# Mutating a minibinder against a DUF2750 domain-containing protein

A phenylalanine, set in a loop just ahead of two aspartates and a tryptophan, was the landmark of this site on the target, a DUF2750 domain-containing protein. All structures and binding outcomes described here were computed rather than measured.

Target sequence: MELQAKEIEAMSKKGSKDRYIYCIKRIVDSEQAWVLDDDGFALCGQNGSDKEVIMLWSAREYAANCAFDDWKDYKPKALSLDYLMNEFLPDLSKEQILVGIFPVPTLCDTPVVDAKDLLRDLEHICSEYF

Starting 90-residue minibinder: MERLKSGDAKVGVSLDEDGGLRIAYLVEDEDGSYHLYNYYIPKVSDKIKEKAREFMKENGIPNSFFKNMRRVSAKELNAFLDELEELEAQ

Predicted starting complex, target first:
Amino acid sequence: MELQAKEIEAMSKKGSKDRYIYCIKRIVDSEQAWVLDDDGFALCGQNGSDKEVIMLWSAREYAANCAFDDWKDYKPKALSLDYLMNEFLPDLSKEQILVGIFPVPTLCDTPVVDAKDLLRDLEHICSEYF
Amino acid sequence: MERLKSGDAKVGVSLDEDGGLRIAYLVEDEDGSYHLYNYYIPKVSDKIKEKAREFMKENGIPNSFFKNMRRVSAKELNAFLDELEELEAQ
Repeated sequence: MELQAKEIEAMSKKGSKDRYIYCIKRIVDSEQAWVLDDDGFALCGQNGSDKEVIMLWSAREYAANCAFDDWKDYKPKALSLDYLMNEFLPDLSKEQILVGIFPVPTLCDTPVVDAKDLLRDLEHICSEYF
Repeated sequence: MERLKSGDAKVGVSLDEDGGLRIAYLVEDEDGSYHLYNYYIPKVSDKIKEKAREFMKENGIPNSFFKNMRRVSAKELNAFLDELEELEAQ
């Protein structure tokens, strides 16, 4: 992706709520989101008794930047906006899996939301774009 | 580094081969929202490595940044963060 560094710099100046809105607008605009996959999606907070978190990014390169340490063998995978909204997020809501939005290795705060709330926000943005 | 007011958090700690220390914690705020905090300290001193390993052992935390987290009290997490910052200042 051609302007990753400039976009990350701009996002570093935003509060976490603004970064969340920016990221989901980019997902709607590009009609896809990215996750990390290795025969199963990467999860944060596994092996606890509580809710796990799955991470979403707006571009392949941002997801790839997080494929280190625990997730070093994971690869970016695209989810279409249709699949994200109609199957992926509803399934996460049923399983009570939370969604982390656009973690960046150099930023110390990542917004985490319920799948139902993310779905509602995406529906709202789609109604404005289409 | 962000401190917890009360309660607990799910905490991940990773020490890499080059002496980099990564700390992540998932926190539920008073309004029910969640935040994931993460910090990276490159090339930490041997004192910091020893403290990180001690914290991990005491809380049963495997060497894992985001994937394998364990629940830790606010008091214990904040104390660990305080010690890290003090040792970093040396």

In the starting model, the binder's third strand paired with the target backbone at Cys108 and Thr110. Binder loop residues Ser64 to Met69 lay across two target loop segments, Cys44 to Asn47 and Phe68 to Trp71. Each trial mutated the reference, meaning the best design so far, and was judged against it.

## Trial 1: R22E + Y34W

R22E + Y34W was predicted to diminish binding sharply. On the binder's second and third strands, Arg22 had rested on target Phe68, and Tyr34 on target Leu98 and Val112. The mutant could not be placed reliably on the target, and this trial alone could not divide the blame.

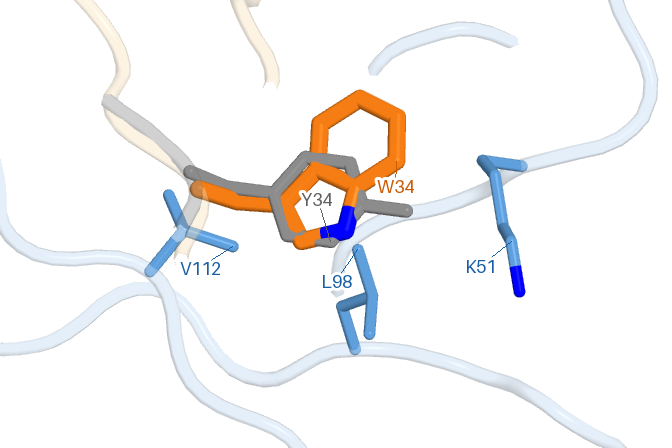
Y34W is shown with the old side chain in gray, the new one in orange, and target Lys51, Leu98 and Val112 in blue. In every panel, a dashed line is a polar contact in that particular model; some don't hold up in repeat predictions, and the text doesn't count them.

## Trial 2: M69F

With M69F, predicted binding was greatly reduced. Met69, in the binder loop, had nestled against target Cys44 and Gly45. No trustworthy complex emerged with phenylalanine, but a rigid ring may have been unable to fit where flexible methionine lay close to the target backbone.

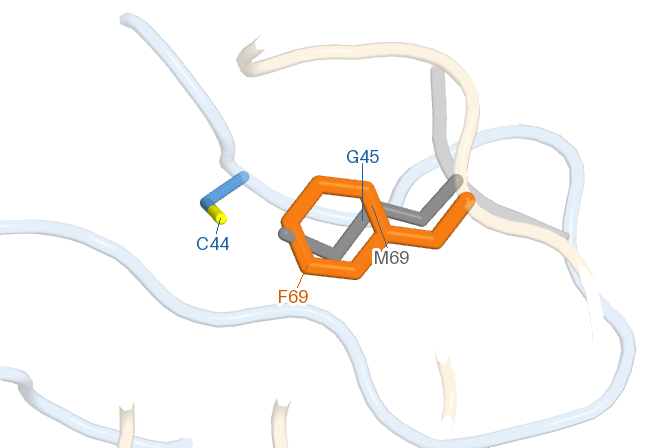
M69F is shown with target Cys44 and Gly45.

## Trial 3: K67H

K67H came out far behind in the prediction. Binder loop residue Lys67 had lain along target Gln46 and Asp70, while its backbone hydrogen-bonded to both and to target Gly45. The mutant's placement was uncertain, so a poor fit of the shorter, stiffer histidine was only a plausible explanation.

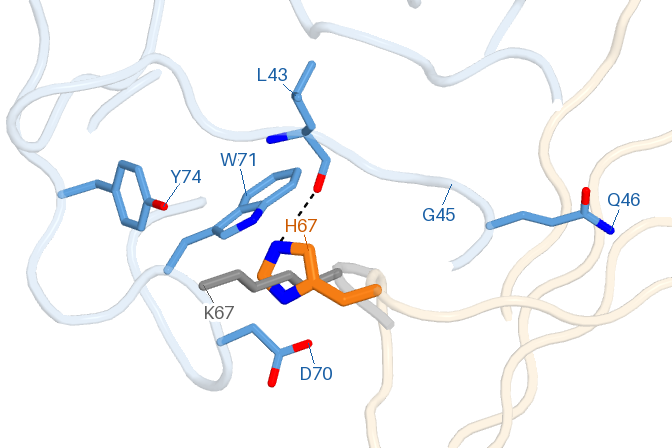
K67H appears among target Gly45, Gln46, Asp70 and Trp71.

## Trial 4: N38Q

N38Q was predicted to boost binding. On the binder's third strand, glutamine kept the backbone pairing with target Cys108 and traded asparagine's hydrogen bond to the target Leu107 backbone for packing against Cys108. Its extra methylene may have let the amide settle more comfortably, although contacts also shifted elsewhere. This design became the reference.

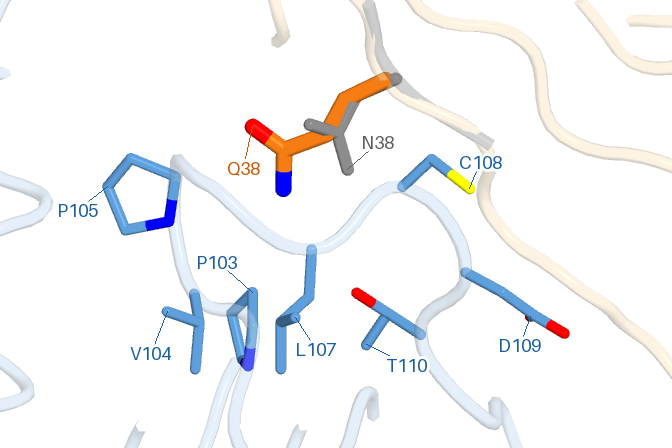
N38Q is shown beside target Pro105, Leu107 and Cys108.

## Trial 5: S14I

S14I underperformed badly in silico. Ser14, on the binder's first strand, had hydrogen-bonded to target Asp69, whereas isoleucine could only press against it. Binder Phe65 also lost its hold on target Phe68 and Asp69. Crowding a carboxylate with hydrocarbon probably cost more than a new salt bridge between that aspartate and binder Arg22 could repay.

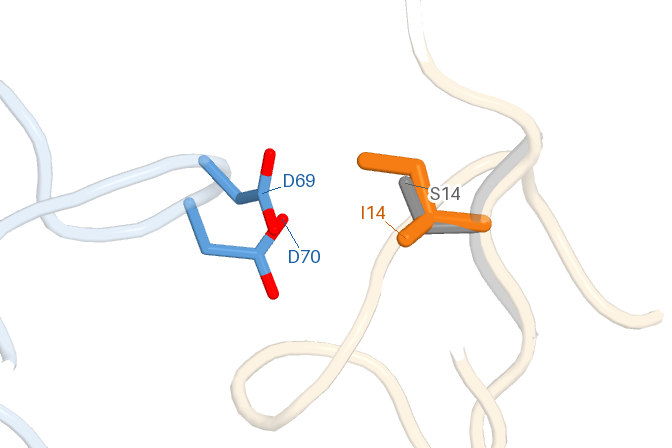
S14I is drawn with target Asp69 and Asp70.

## Trial 6: Y34W

Y34W alone left predicted binding essentially unchanged. Like tyrosine, tryptophan covered target Leu98 and Val112 and kept the backbone pairing with Val112, so either ring seemed to suit this hydrophobic patch. That pointed to R22E as the likely problem in the first trial. The reference retained tyrosine.

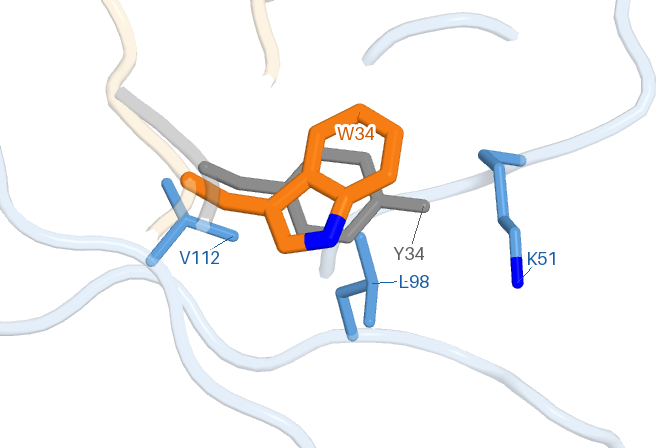
Y34W appears next to target Lys51, Leu98 and Val112.

## Trial 7: K67R

K67R was predicted to be harmless, but brought no clear gain and was not kept. Arginine preserved lysine's contacts with target Gly45, Gln46 and Asp70 and added a hydrogen bond to the Asp70 backbone. One long, flexible side chain apparently served as well as the other.

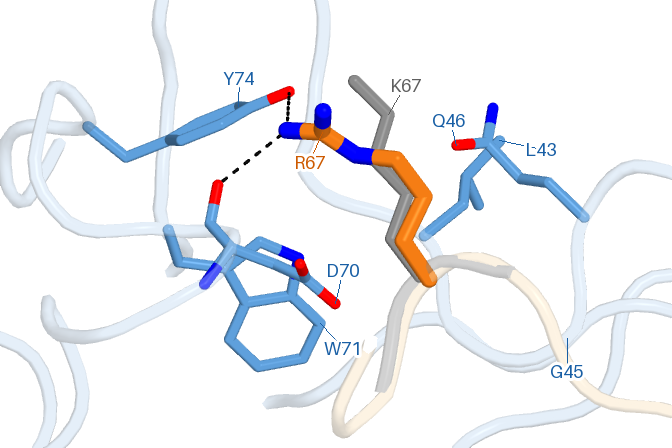
K67R is shown with target Gly45, Gln46, Asp70 and Trp71.

## Trial 8: N63K

Predicted binding was reduced by N63K. Binder loop residue Asn63 had made no lasting contact, and lysine only grazed target Asp70, without forming a salt bridge. Distant contacts shifted, including the loss of binder Leu26 from target Val112, but none clearly explained the decline.

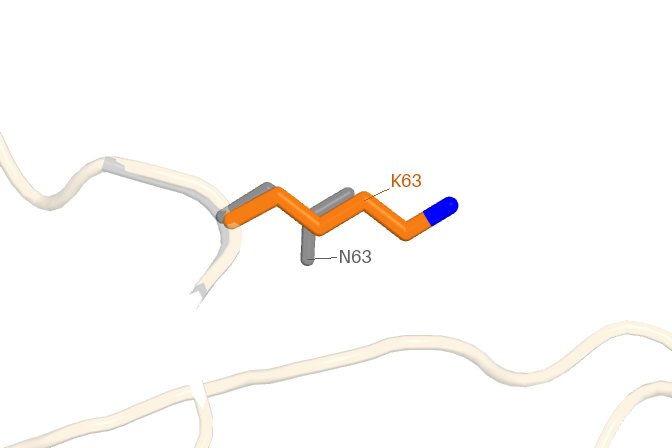
N63K is shown with no target residue near enough to draw.

## Trial 9: N59H

N59H came out about level in the prediction and was not adopted. At this position in the binder's first helix, neither side chain engaged the target consistently. Binder Gln38 shifted its packing from target Cys108 to Pro105, suggesting that its exact partner mattered little.

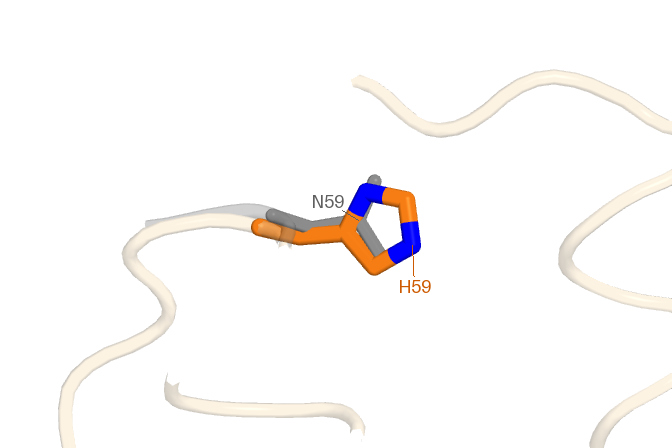
N59H appears without any target residue in range.

## Trial 10: K10L + D16T

K10L + D16T outperformed the reference in silico. Both positions lay on the binder's first strand. Lys10 had hydrogen-bonded to target Ser49 and the Lys51 backbone, while leucine instead leaned on target Asp50 and Lys51. Binder Asp16 had lacked a stable contact, and threonine just brushed target Asp69.

Elsewhere, binder Lys67 gained packing against target Trp71 and Tyr74, and binder Met69 a backbone hydrogen bond with target Gly45. Leucine's packing or the removal of a negative charge near an acidic loop could have helped, but neither mutation was tested alone. Both were carried forward.

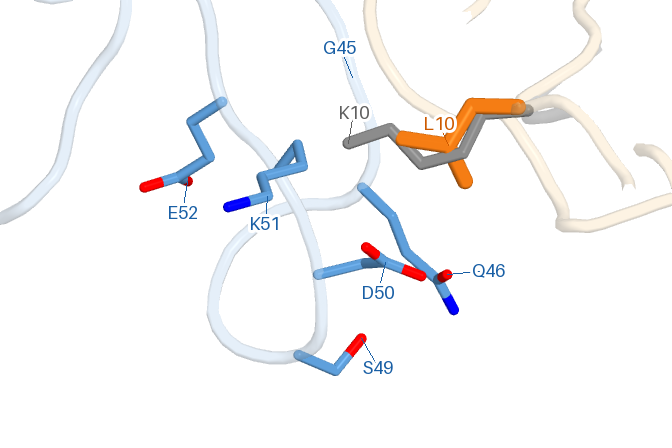
K10L is drawn with target Ser49, Asp50 and Lys51.

## Trial 11: F66T + R71F

F66T + R71F was predicted to be very harmful. In the binder loop, threonine kept Phe66's contacts with target Cys44 and Trp71 and added a hydrogen bond to target Asp70, but offered much less hydrophobic surface. On the binder's fourth strand, Arg71's salt bridge to target Asp50 gave way to a ring that scarcely reached target Gln46 and Lys51. Either loss, or both, could have been responsible.

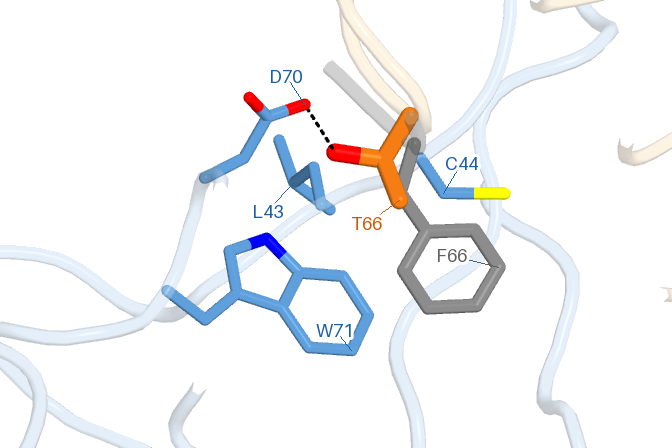
F66T is shown among target Leu43, Cys44, Asp70 and Trp71.

## Trial 12: R22T

R22T greatly reduced predicted binding. Binder Arg22 had stretched to target Phe68, whereas the short threonine made only a glancing contact with target Asp69. Binder Phe65 also came away from both residues, suggesting that arginine had supported a shared cluster around the target's ring.

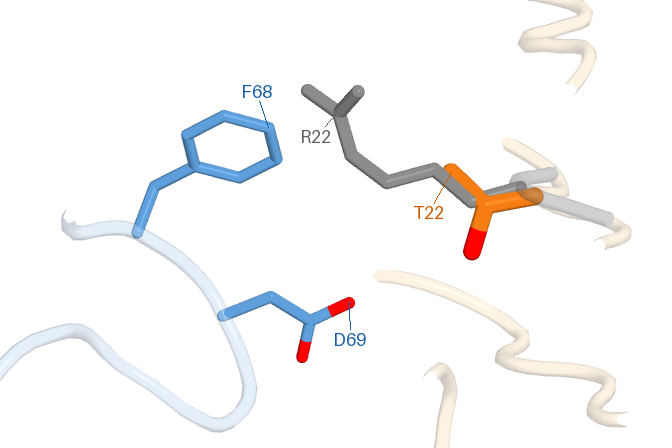
R22T appears with target Phe68 and Asp69.

## Trial 13: F65N

F65N fell far behind in the prediction. The binder backbone still hydrogen-bonded to target Asp70, but the small, polar asparagine did not replace the ring's packing against target Phe68 and Asp69. Binder Ser14 and Lys67 lost contacts too, so the ring had probably helped seat this whole region.

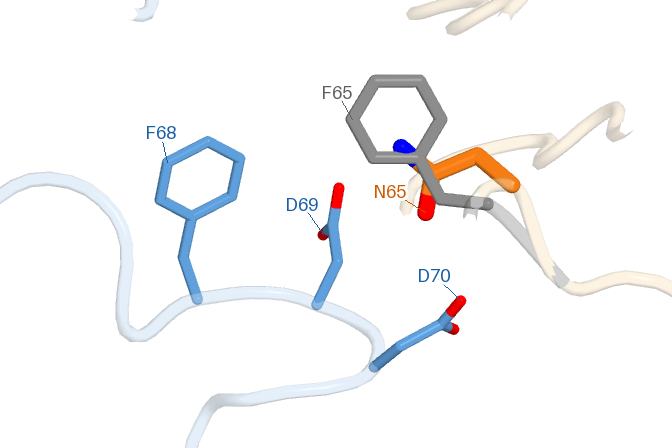
F65N is shown beside target Phe68, Asp69 and Asp70.

## Trial 14: K67E

With K67E, predicted binding was about the same. Glutamate brought a negative charge close to target Asp70, yet still lay against it and target Trp71, and formed hydrogen bonds to target Trp71 and Tyr74. Those bonds may have offset the repulsion. Together with the histidine and arginine results, this suggested that flexibility mattered more than charge here. The reference kept lysine.

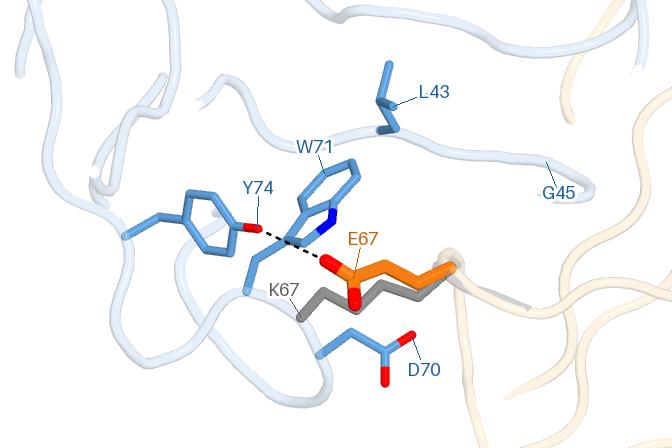
K67E is drawn with target Asp70, Trp71 and Tyr74.

## Trial 15: H35M

H35M was predicted to be helpful. His35, on the binder's third strand, had touched only target Asp109, with which it formed a hydrogen bond. Methionine gave up that bond but extended across target Ser16, Asp109, Thr110 and Pro111. The broader packing probably outweighed the lost polar interaction, and the mutation joined the reference.

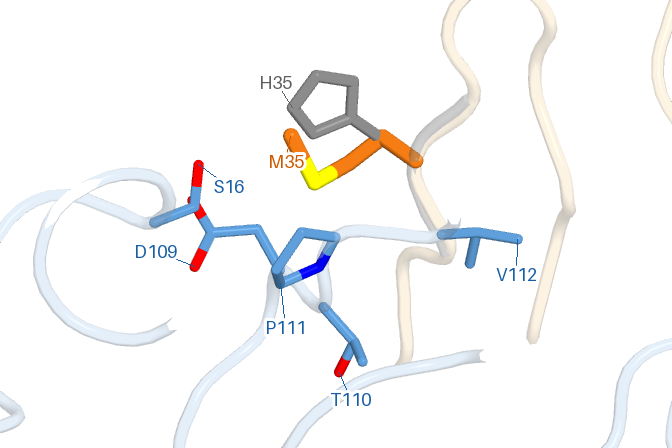
H35M appears among target Ser16, Asp109, Thr110 and Pro111.

## Trial 16: R22K

R22K underperformed in silico. In this reference, binder Arg22 both contacted target Phe68 and formed a salt bridge with target Asp69. Lysine kept the bridge but lost the ring contact, and binder Ser14 and Phe65 lost contacts with the same loop. Positive charge alone seemed insufficient, perhaps because arginine's flat guanidinium group suited an aromatic neighbor better.

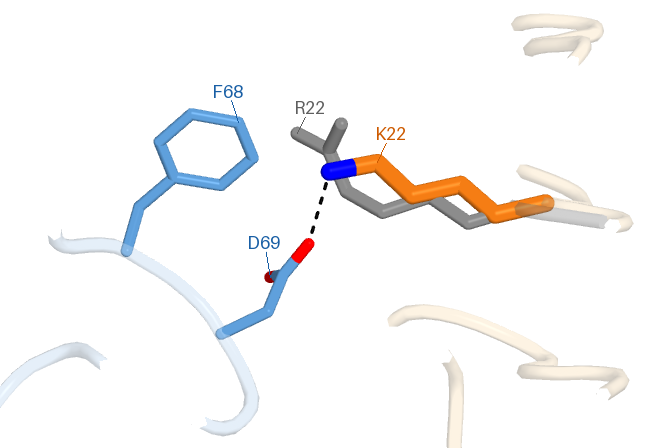
R22K is shown with target Phe68 and Asp69.

## Trial 17: Q38F

Q38F was predicted to diminish binding. The backbone pairing with target Cys108 survived, but the ring gained no contact of its own. Packing shifted elsewhere, with binder Phe66 leaving target Cys44 and meeting target Phe68. The added bulk may have nudged the binder out of its favored position.

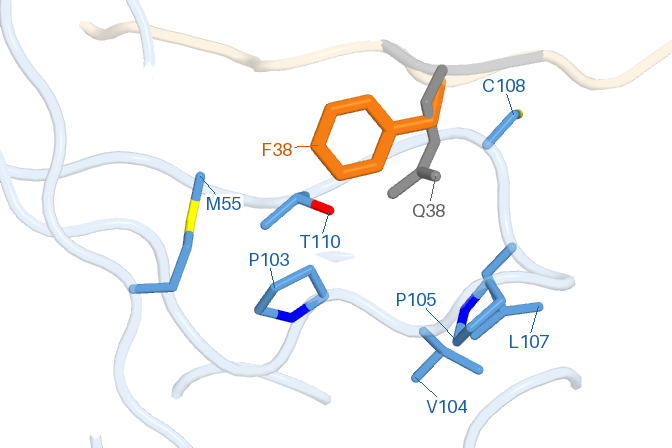
Q38F is drawn near target Met55, Pro103, Pro105 and Cys108.

## The final design

The best design carried K10L + D16T + H35M + N38Q and came out far ahead of the starting minibinder in the prediction.

Final sequence: MERLKSGDALVGVSLTEDGGLRIAYLVEDEDGSYMLYQYYIPKVSDKIKEKAREFMKENGIPNSFFKNMRRVSAKELNAFLDELEELEAQ

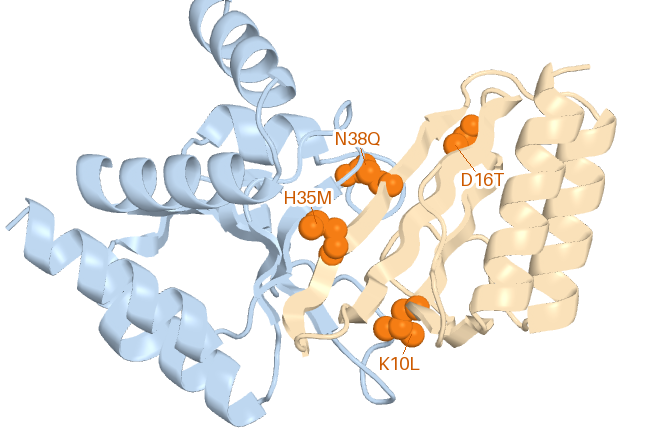
The final complex is shown with the target in pale blue, the binder in pale orange and the side chains that differ from the start as orange spheres.

## What this target wanted from a binder

The predictions favored a binder that enclosed target Phe68 and Asp69 with an arginine at binder position 22, an aromatic ring at 65 and a small hydrogen-bonding serine at 14. Every replacement tried in this cluster was predicted to be harmful, even lysine for arginine. Beside target Cys44 and Gly45, methionine was preferred to phenylalanine at binder position 69. Binder Phe66 and Arg71 were best retained, though they were only tested together.

Along the binder's third strand, the predictions favored backbone pairing with the target, accompanied by tyrosine or tryptophan at 34, a flexible hydrophobic methionine at 35, and glutamine over asparagine or phenylalanine at 38. Binder Leu10 and Thr16 were favored as a pair, and binder position 67 accepted flexible side chains of either charge.

The changes to avoid, by these predictions, were rings in place of the flexible side chains at binder positions 38, 67 and 69, a lysine at 63, and mutations that loosened the packing around target Phe68.